The target was prophage CP4-57 regulatory protein (AlpA) from Paenibacillus.

Target sequence: MKFSITKCTELAHEARGEVGECILSLIDEIRILREQVAASPSYPKLVGSAEVSEILGIDRRNMHHKRKTKGFPDPVLVIKSGPLWIEDAIIEFRDESDDRRRKDEDK

Starting antibody Fv, numbered sequentially along each chain: VH: DVQLVESGGGLVQPGGSRKLSCAASGFTFNNRNMHWVRQAPEMGLEWVAYINADGSEKYYGDTVKGRFTISRDNPKNTLFLQMTSLRSEDTAMYYCARQYFRSSPFRTAFKYWGQGTSVTVSS VL: NIMLTQSPSSLAVSAGERVTMSCKSTQSLLQPIVGLNYLAWYQQKPGQSPKLLIYWASTRHSGVPDRFTGSGSGTDFTLTINSVQPEDLAVYYCHQSYGRPTFGGGTKLEIK

Modelled complex:
């Protein structure tokens, strides 16, 4: 990246006066906007049954049974082609299962 | 068992510096986003800083921006908070926390918390 | 910043009673496409660090007893404890992560 917040902050202090204050204000605005973009209300990544089965490493035909597992995430939307889940929730479910297996194997 | 153990707190003079550490175990540290959260006795909980899994993204609360730096050493499973220009209002219990989910700095919750390390800024 | 106001600041009840506490946000915490509210509840017992109870306003974290229920949407949220137990003595905090994280001031629950 060519632009540096650190470098521009140093230059703002060297400039002093109204110019320096303006540059610092712009830097603060850029930081705020970058956080707002990171927190943007774009909806989270959604996955369907096929993607869920791939993430979990199971056959698609076993999805109906798998969904009845205690703690399995609920879908957040149901569209014409089927249910949709938050990808992060499925990954968290998988990771917790892997952690339990690892602890059991270490006994 | 997931464990987060903070250290490095103590008494420090106003204007001083201090580096806090958080030792992590029981999970894959290098793919988890981490936070510092502090709690003052009468002021409640305040989010302090965020760092993503590889350390390429960092965000700070307004009250500490420019004075605190979050960092991590993934090979050593350790999170850090470098504090400088300390003020009396920085007096608090400092917790490291692991967020729920892996993909976003926000839109999450703090799934695991350490026991905390106390920082007191007093002359 | 998004501010959270919790009420009441404290309350005392007998074991077995139903408790309701409020968290109000200055901005909506709802992502309208997926219907999720980015609000969490934490329990902090005396001398302990906070523990996650509920995320997404109403999803109970694993291992949390069924007596804890989160509800609400948008700007108004409620934590309900249905039949309070002696071990529920704690301060309860709400937390929003729609944007830069902020916490409510807490509700202290005492058991008579």
């Amino acid at each position: 990246m060519k632009f540096s917040i650190t470098k521009c902050t140093e230059l703002a202090h060297e400039a002093r006066g109204e110019v320096g204050e303006c540059i610092l204000s712009l830097i603060d605005e850029i930081r705020i906007l970058r956080e707002q973009v990171a927190a943007s209300p774009s909806y989270p990544k959604l996955v369907g049954s096929a993607e869920v089965s791939e993430i979990l490493g199971i056959d698609r035909r076993n999805m109906h049974h798998k969904r009845k597992t205690k703690g399995f995430p609920d879908p957040v939307l149901v569209i014409k082609s089927g249910p949709l889940w938050i990808e992060d929730a499925i990954i968290e479910f998988r990771d917790e299962s892997d952690d339990r297996r690892r602890k059991d194997e270490d006994k | 068992d997931v464990q987060l153990v903070e250290s490095g707190g103590g008494l420090v003079q106003p204007g001083g510096s201090r580096k806090l550490s958080c030792a992590a175990s029981g999970f894959t540290f290098n793919n988890r986003n981490m936070h510092w959260v502090r709690q003052a006795p009468e002021m409640g909980l305040e989010w302090v800083a965020y760092i993503n899994a590889d350390g390429s993204e960092k965000y700070y609360g307004d009250t500490v921006k420019g004075r605190f730096t979050i960092s991590r050493d993934n090979p050593k499973n350790t999170l850090f908070l470098q504090m400088t220009s300390l003020r009396s209002e920085d007096t608090a219990m400092y917790y490291c926390a692991r967020q729920y989910f892996r993909s976003s700095p926000f839109r999450t919750a703090f799934k695991y918390w350490g026991q905390g390390t106390s920082v007191t800024v007093s002359s | 910043n998004i501010m959270l106001t919790q009420s009441p600041s404290s309350l005392a009840v007998s074991a077995g009673e139903r408790v309701t506490m409020s968290c109000k946000s200055t901005q909506s915490l709802l992502q309208p496409i997926v219907g999720l509210n980015y609000l969490a509840w934490y329990q902090q017992k005396p001398g302990q660090s906070p523990k996650l109870l509920i995320y997404w306003a109403s999803t109970r974290h694993s291992g949390v007893p069924d007596r804890f229920t989160g509800s609400g949407s948008g700007t108004d949220f409620t934590l309900t404890i249905n039949s309070v137990q002696p071990e529920d003595l704690a301060v309860y905090y709400c937390h929003q992560s729609y944007g830069r994280p902020t916490f409510g001031g807490g509700t202290k629950l005492e058991i008579k």

Every structure and effect described here was computed, not measured.

## Round 1: VH 28 and 106, VL 62 and 98

When introduced together, VH T28S, VH F106Y, VL S62T and VL Y98R had essentially no effect on predicted binding. VH Tyr106 lay against target Ala38 and Ala39, as the phenylalanine had, whereas VL Arg98 gave up the tyrosine's contact with target Pro41. The other edits altered only glancing contacts, and the starting design remained the baseline.

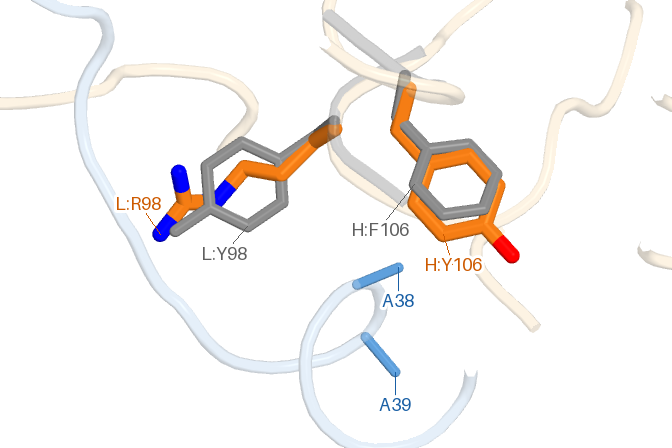
VH F106Y and VL Y98R with target Ala38 and Ala39, the old binder overlaid on the new pose (old side chains gray, new orange, target blue). Here and below, any dashes link polar atoms that lie close in one sampled model; only those that persist from model to model count as bonds in the text.

## Round 2: VL 31

The VL Q31R variant showed reduced predicted binding and was dropped. In CDR-L1, glutamine had rested against target Tyr43; arginine instead hydrogen-bonded to the backbone of target Ser42. That bond may not have compensated for leaving the ring. VH Phe101 also lost its backbone hydrogen bond to target Glu92.

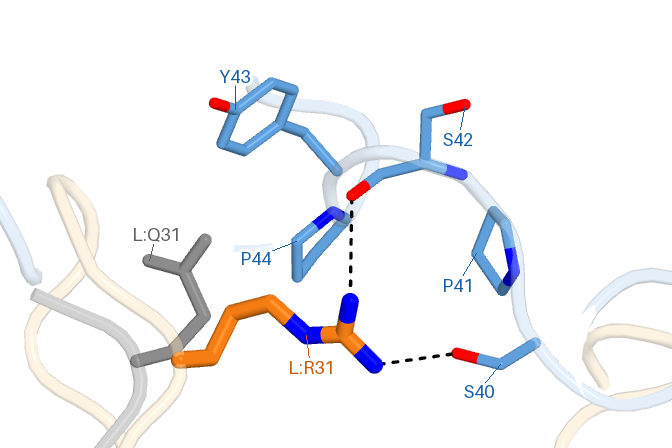
VL Q31R with target Ser42 and Tyr43.

## Round 3: VL 33

As a variant of the baseline, VL I33F was predicted to bind about equally well. The larger side chain retained the CDR-L1 contact with target Tyr43 and also reached Leu77, but the extra hydrophobic contact brought no evident benefit. It was not kept.

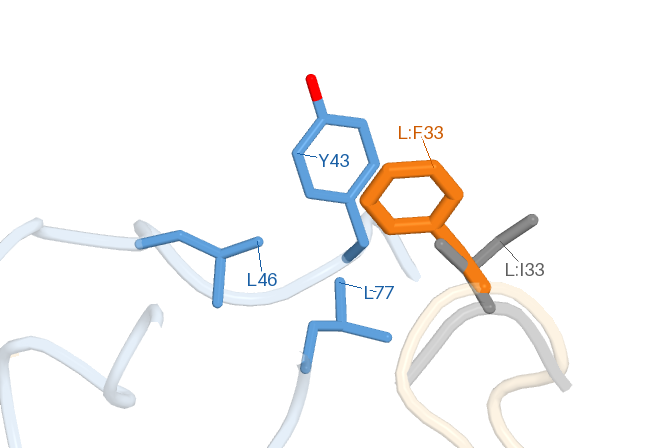
VL I33F with target Tyr43 and Leu77.

## Round 4: VH 59, 102, 103 and 106

The variant combining VH Y59P, R102E, S103Q and F106I was a far weaker predicted binder than the baseline and was discarded. Its placement was too uncertain to assign contacts. Previously, VH Arg102 had formed a salt bridge with target Asp95, and VH Ser103 a hydrogen bond with target Asp88. Putting glutamate near these acids was plausibly unfavorable, although no single edit could be blamed.

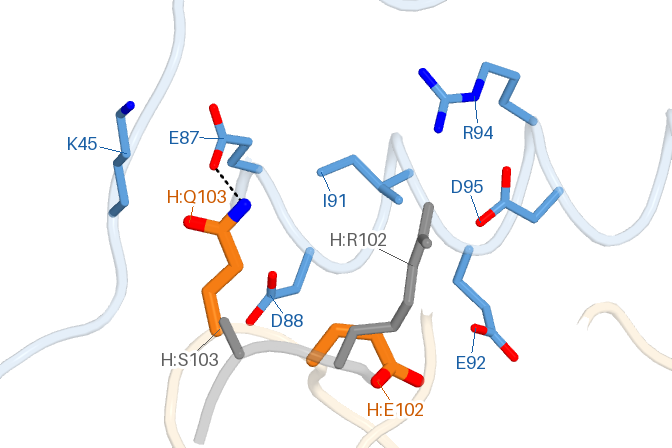
VH R102E and S103Q with target Asp88, Ile91, Arg94 and Asp95.

## Round 5: VH 100

For VH Y100N, predicted affinity stayed about level, and the baseline stood. Tyrosine in CDR-H3 had leaned on target Glu92, which asparagine only grazed, and VH Phe101 lost its backbone bond to that glutamate. The tyrosine ring therefore appeared dispensable.

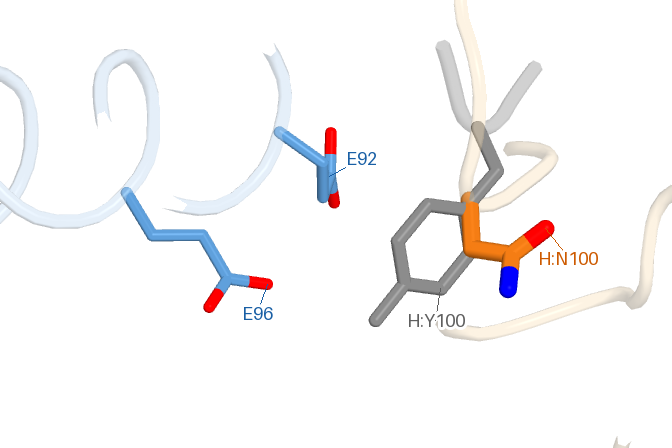
VH Y100N with target Glu92 and Glu96.

## Round 6: VH 106

Introducing VH F106W left predicted binding essentially unchanged, and the edit was not retained. Tryptophan covered target Ala38 and Ala39 just as phenylalanine had. These small nonpolar residues apparently accommodated a larger ring without rewarding it.

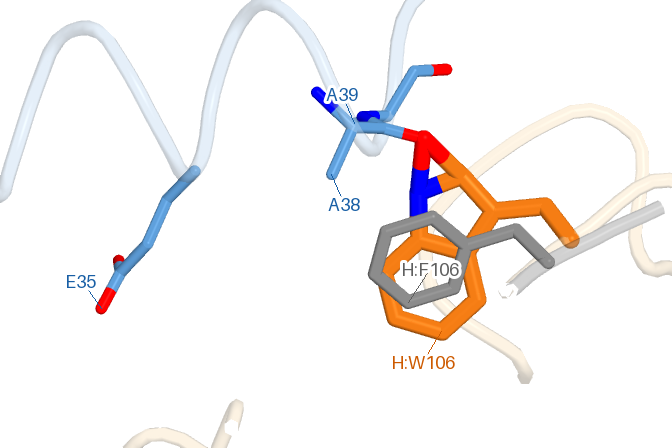
VH F106W with target Glu35, Ala38 and Ala39.

## Round 7: VH 58 and 100, VL 33

The variant carrying VH K58I, VH Y100L and VL I33V showed improved predicted binding and became the baseline. VH Leu100 and VL Val33 preserved their predecessors' contacts with target Glu92 and Tyr43, respectively, while VH 58 made no stable contact before or after. VL Val34 gained contact with target Ile86, and VH Phe101 lost its backbone bond to Glu92. These shifts did not clearly explain the gain.

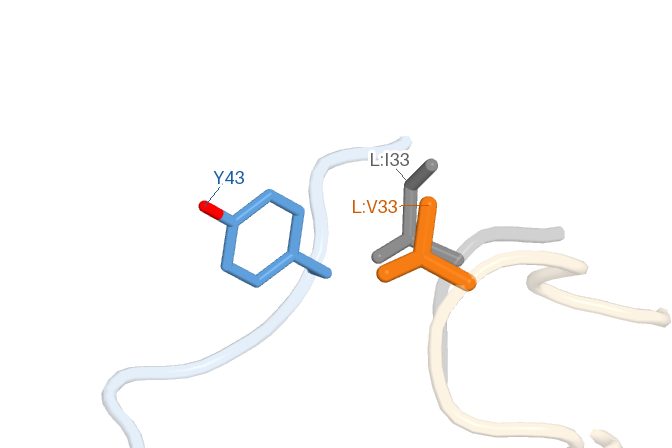
VL I33V with target Tyr43.

## Round 8: VH 32 and 105, VL 36 and 99

Relative to the baseline, VH R32Y, VH P105A, VL L36Q and VL G99F together gave a weaker predicted binder, which was set aside. VH Tyr32 could not replace the arginine's salt bridges to target Glu92 and Asp95, and VL Gln36 only brushed target Ile86, against which leucine had nestled. VH Ala105 lost a marginal contact with target Ala38. Together these losses may have outweighed the firmer contact between VL Phe99 and target Ala39.

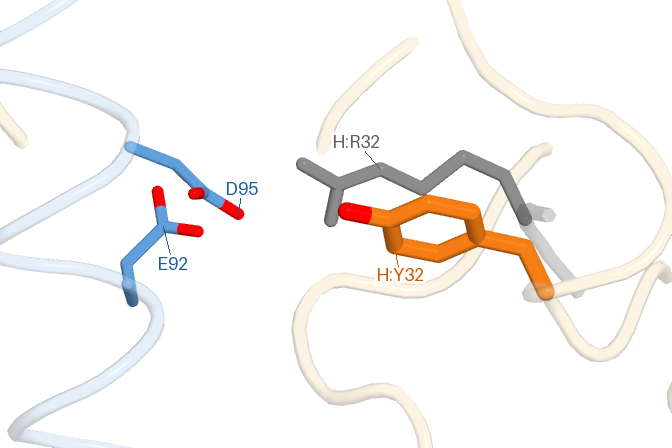
VH R32Y with target Glu92 and Asp95.

## Round 9: VH 106

The VH F106K variant was predicted to bind far more weakly than the baseline and was rejected. Lysine scarcely reached target Ala38 and left Ala39, while the VH Leu100 and VL Val34 contacts with target Glu92 and Ile86 also disappeared. Since tyrosine and tryptophan had been tolerated, this patch probably needed a broad ring that a flexible, charged chain could not mimic.

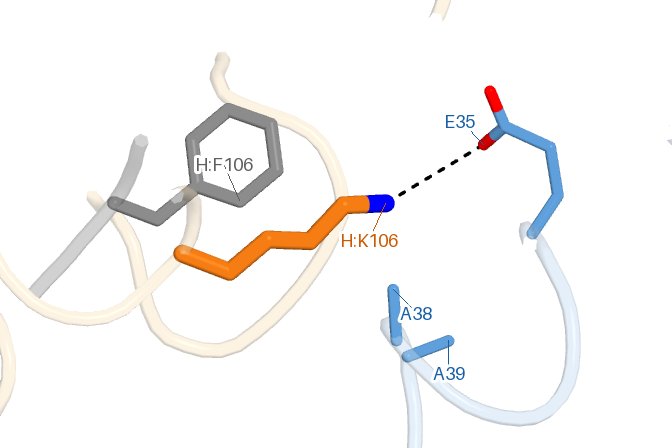
VH F106K with target Glu35, Ala38 and Ala39.

## Round 10: VH 107

With VH R107K, predicted affinity rose, and the edit was carried forward. Like arginine, lysine hydrogen-bonded from CDR-H3 to the backbone of target Ala38 and Ser40, at a helix end where exposed carbonyls suit a cation. VL Gln31 gained a bond to the backbone of target Pro41, so the slimmer side chain may have let neighboring loops settle better.

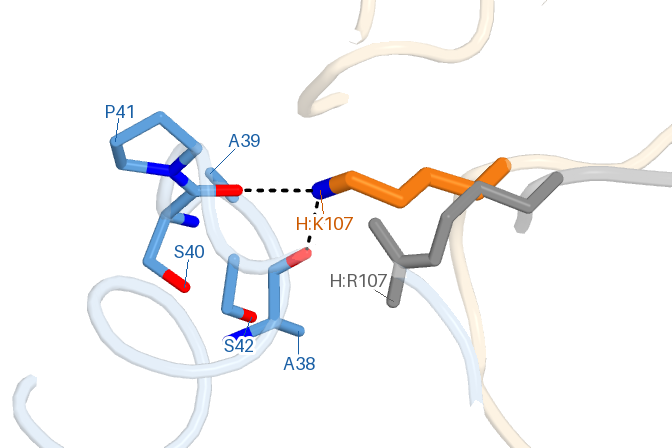
VH R107K with target Ala38, Ser40 and Pro41.

## Round 11: VL 100

Introducing VL R100N impaired predicted binding, so arginine was retained. Its salt bridge from CDR-L3 to target Glu35 vanished with the shorter, neutral asparagine. VH Ile58, Tyr59 and Pro105 also lost contact with target Ile5, Arg31 and Ala38, respectively, suggesting that the bridge steadied this side of the interface.

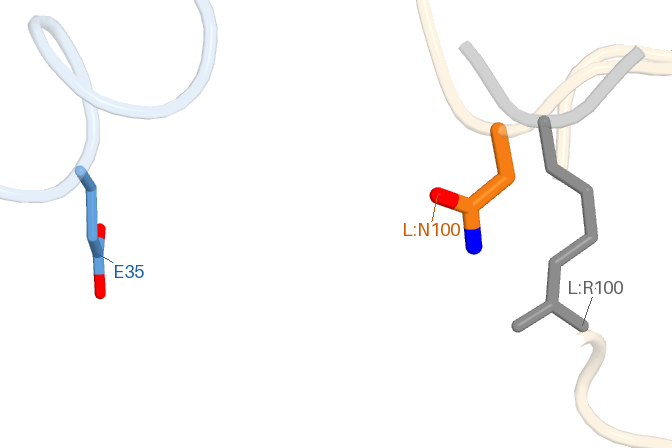
VL R100N with target Glu35.

## Round 12: VH 59

The VH Y59H variant showed improved predicted binding and became the baseline. Histidine sat against target Arg31, Arg34 and Glu35, as tyrosine had. Nearby in CDR-H2, VH Gly55 gained a backbone-to-backbone hydrogen bond with target Thr6, and VH Glu57 met target Arg34. The smaller ring perhaps allowed the loop a closer approach.

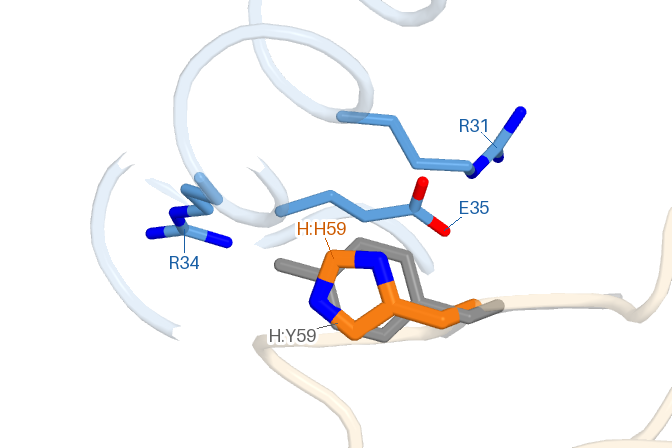
VH Y59H with target Arg31, Arg34 and Glu35.

## Round 13: VH 27

As a variant of the baseline, VH F27L was a comparable predicted binder and was not adopted. Both side chains in CDR-H1 merely skimmed target Asp99. Elsewhere, VH Tyr112 gained a hydrogen bond to target Glu96, while VH Phe101 lost contact with target Glu92.

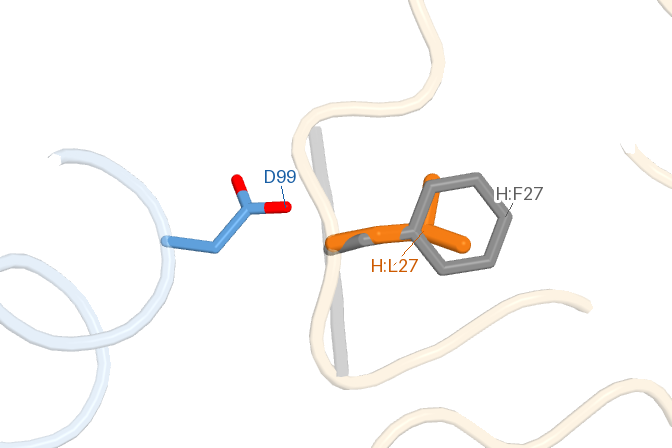
VH F27L with target Asp99.

## Round 14: VH 111

The VH K111L variant was little different from the baseline in predicted binding and was not kept. Leucine forfeited the CDR-H3 lysine's salt bridges to target Glu92 and Glu96. The contacts did not explain this tolerance, although nearby binder arginines may have supplied enough positive charge.

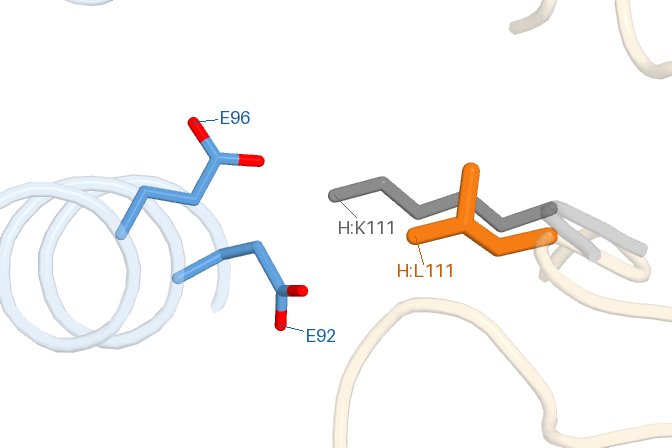
VH K111L with target Glu92 and Glu96.

## Round 15: VH 27, 28 and 31, VL 36

For VH F27L, VH T28Y, VH N31R and VL L36I combined, predicted affinity rose, and all were kept. VH Tyr28 traded threonine's side-chain hydrogen bonds to target Asp99 and Arg102 for packing against those residues and Asp98. Whereas asparagine had only grazed target Asp95, VH Arg31 formed salt bridges with Asp95 and Asp98, despite target Arg94 nearby. VH Arg32 lost its bridge to target Glu92, and VL Ile36 held target Ile86 but left Val76. Fuller engagement of the acidic helix by CDR-H1 was a plausible cause, although neither T28Y nor N31R was tried alone.

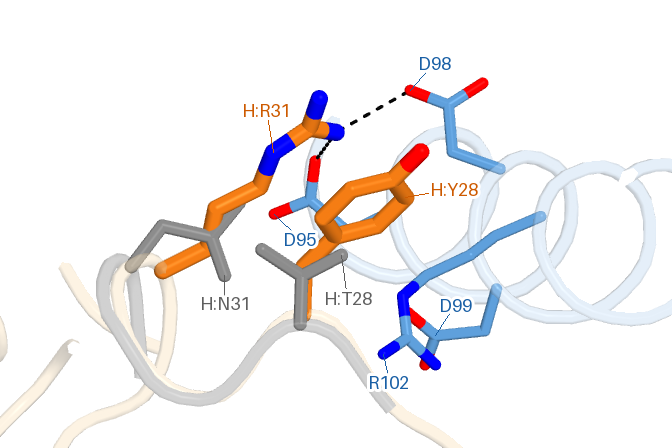
VH T28Y and N31R with target Asp95, Asp98, Asp99 and Arg102.

## What the predictions favored

The last baseline was the best design, with a confidently modelled interface and far stronger predicted binding than the start.

Final sequence: VH: DVQLVESGGGLVQPGGSRKLSCAASGLYFNRRNMHWVRQAPEMGLEWVAYINADGSEIHYGDTVKGRFTISRDNPKNTLFLQMTSLRSEDTAMYYCARQLFRSSPFKTAFKYWGQGTSVTVSS VL: NIMLTQSPSSLAVSAGERVTMSCKSTQSLLQPVVGINYLAWYQQKPGQSPKLLIYWASTRHSGVPDRFTGSGSGTDFTLTINSVQPEDLAVYYCHQSYGRPTFGGGTKLEIK

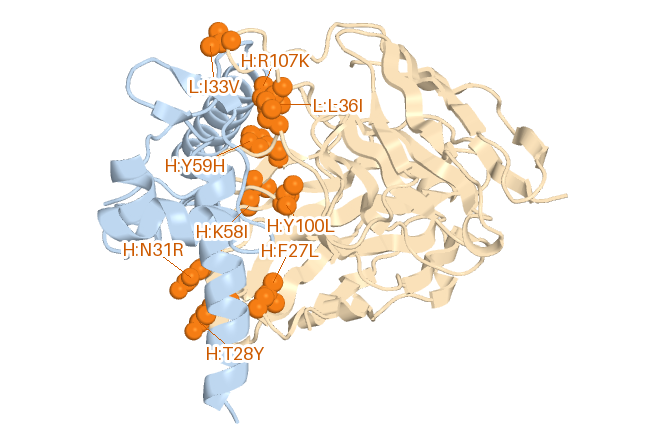
The final complex, with the target pale blue, the binder pale orange and side chains differing from the start as orange spheres.

The predictions favored positive charge facing the target's acidic helix from Glu92 to Asp99, supplied by VH Arg31, Arg32, Arg98 and Arg102, with VH Lys111 replaceable. Around target Glu35 to Ser40, they favored arginine at VL 100, an aromatic ring at VH 106, lysine over arginine at VH 107 and histidine over tyrosine at VH 59. Aliphatic residues at VL 33, 34 and 36 covered target Tyr43, Leu46, Val76 and Ile86.

Extra bulk at VL 33 or VH 106 offered no predicted advantage. The clearest edits to avoid were lysine at VH 106, asparagine at VL 100 and arginine at VL 31. Removing the positive charge at VH 32 or reversing it at VH 102 also looked unfavorable, though only in combination with other edits.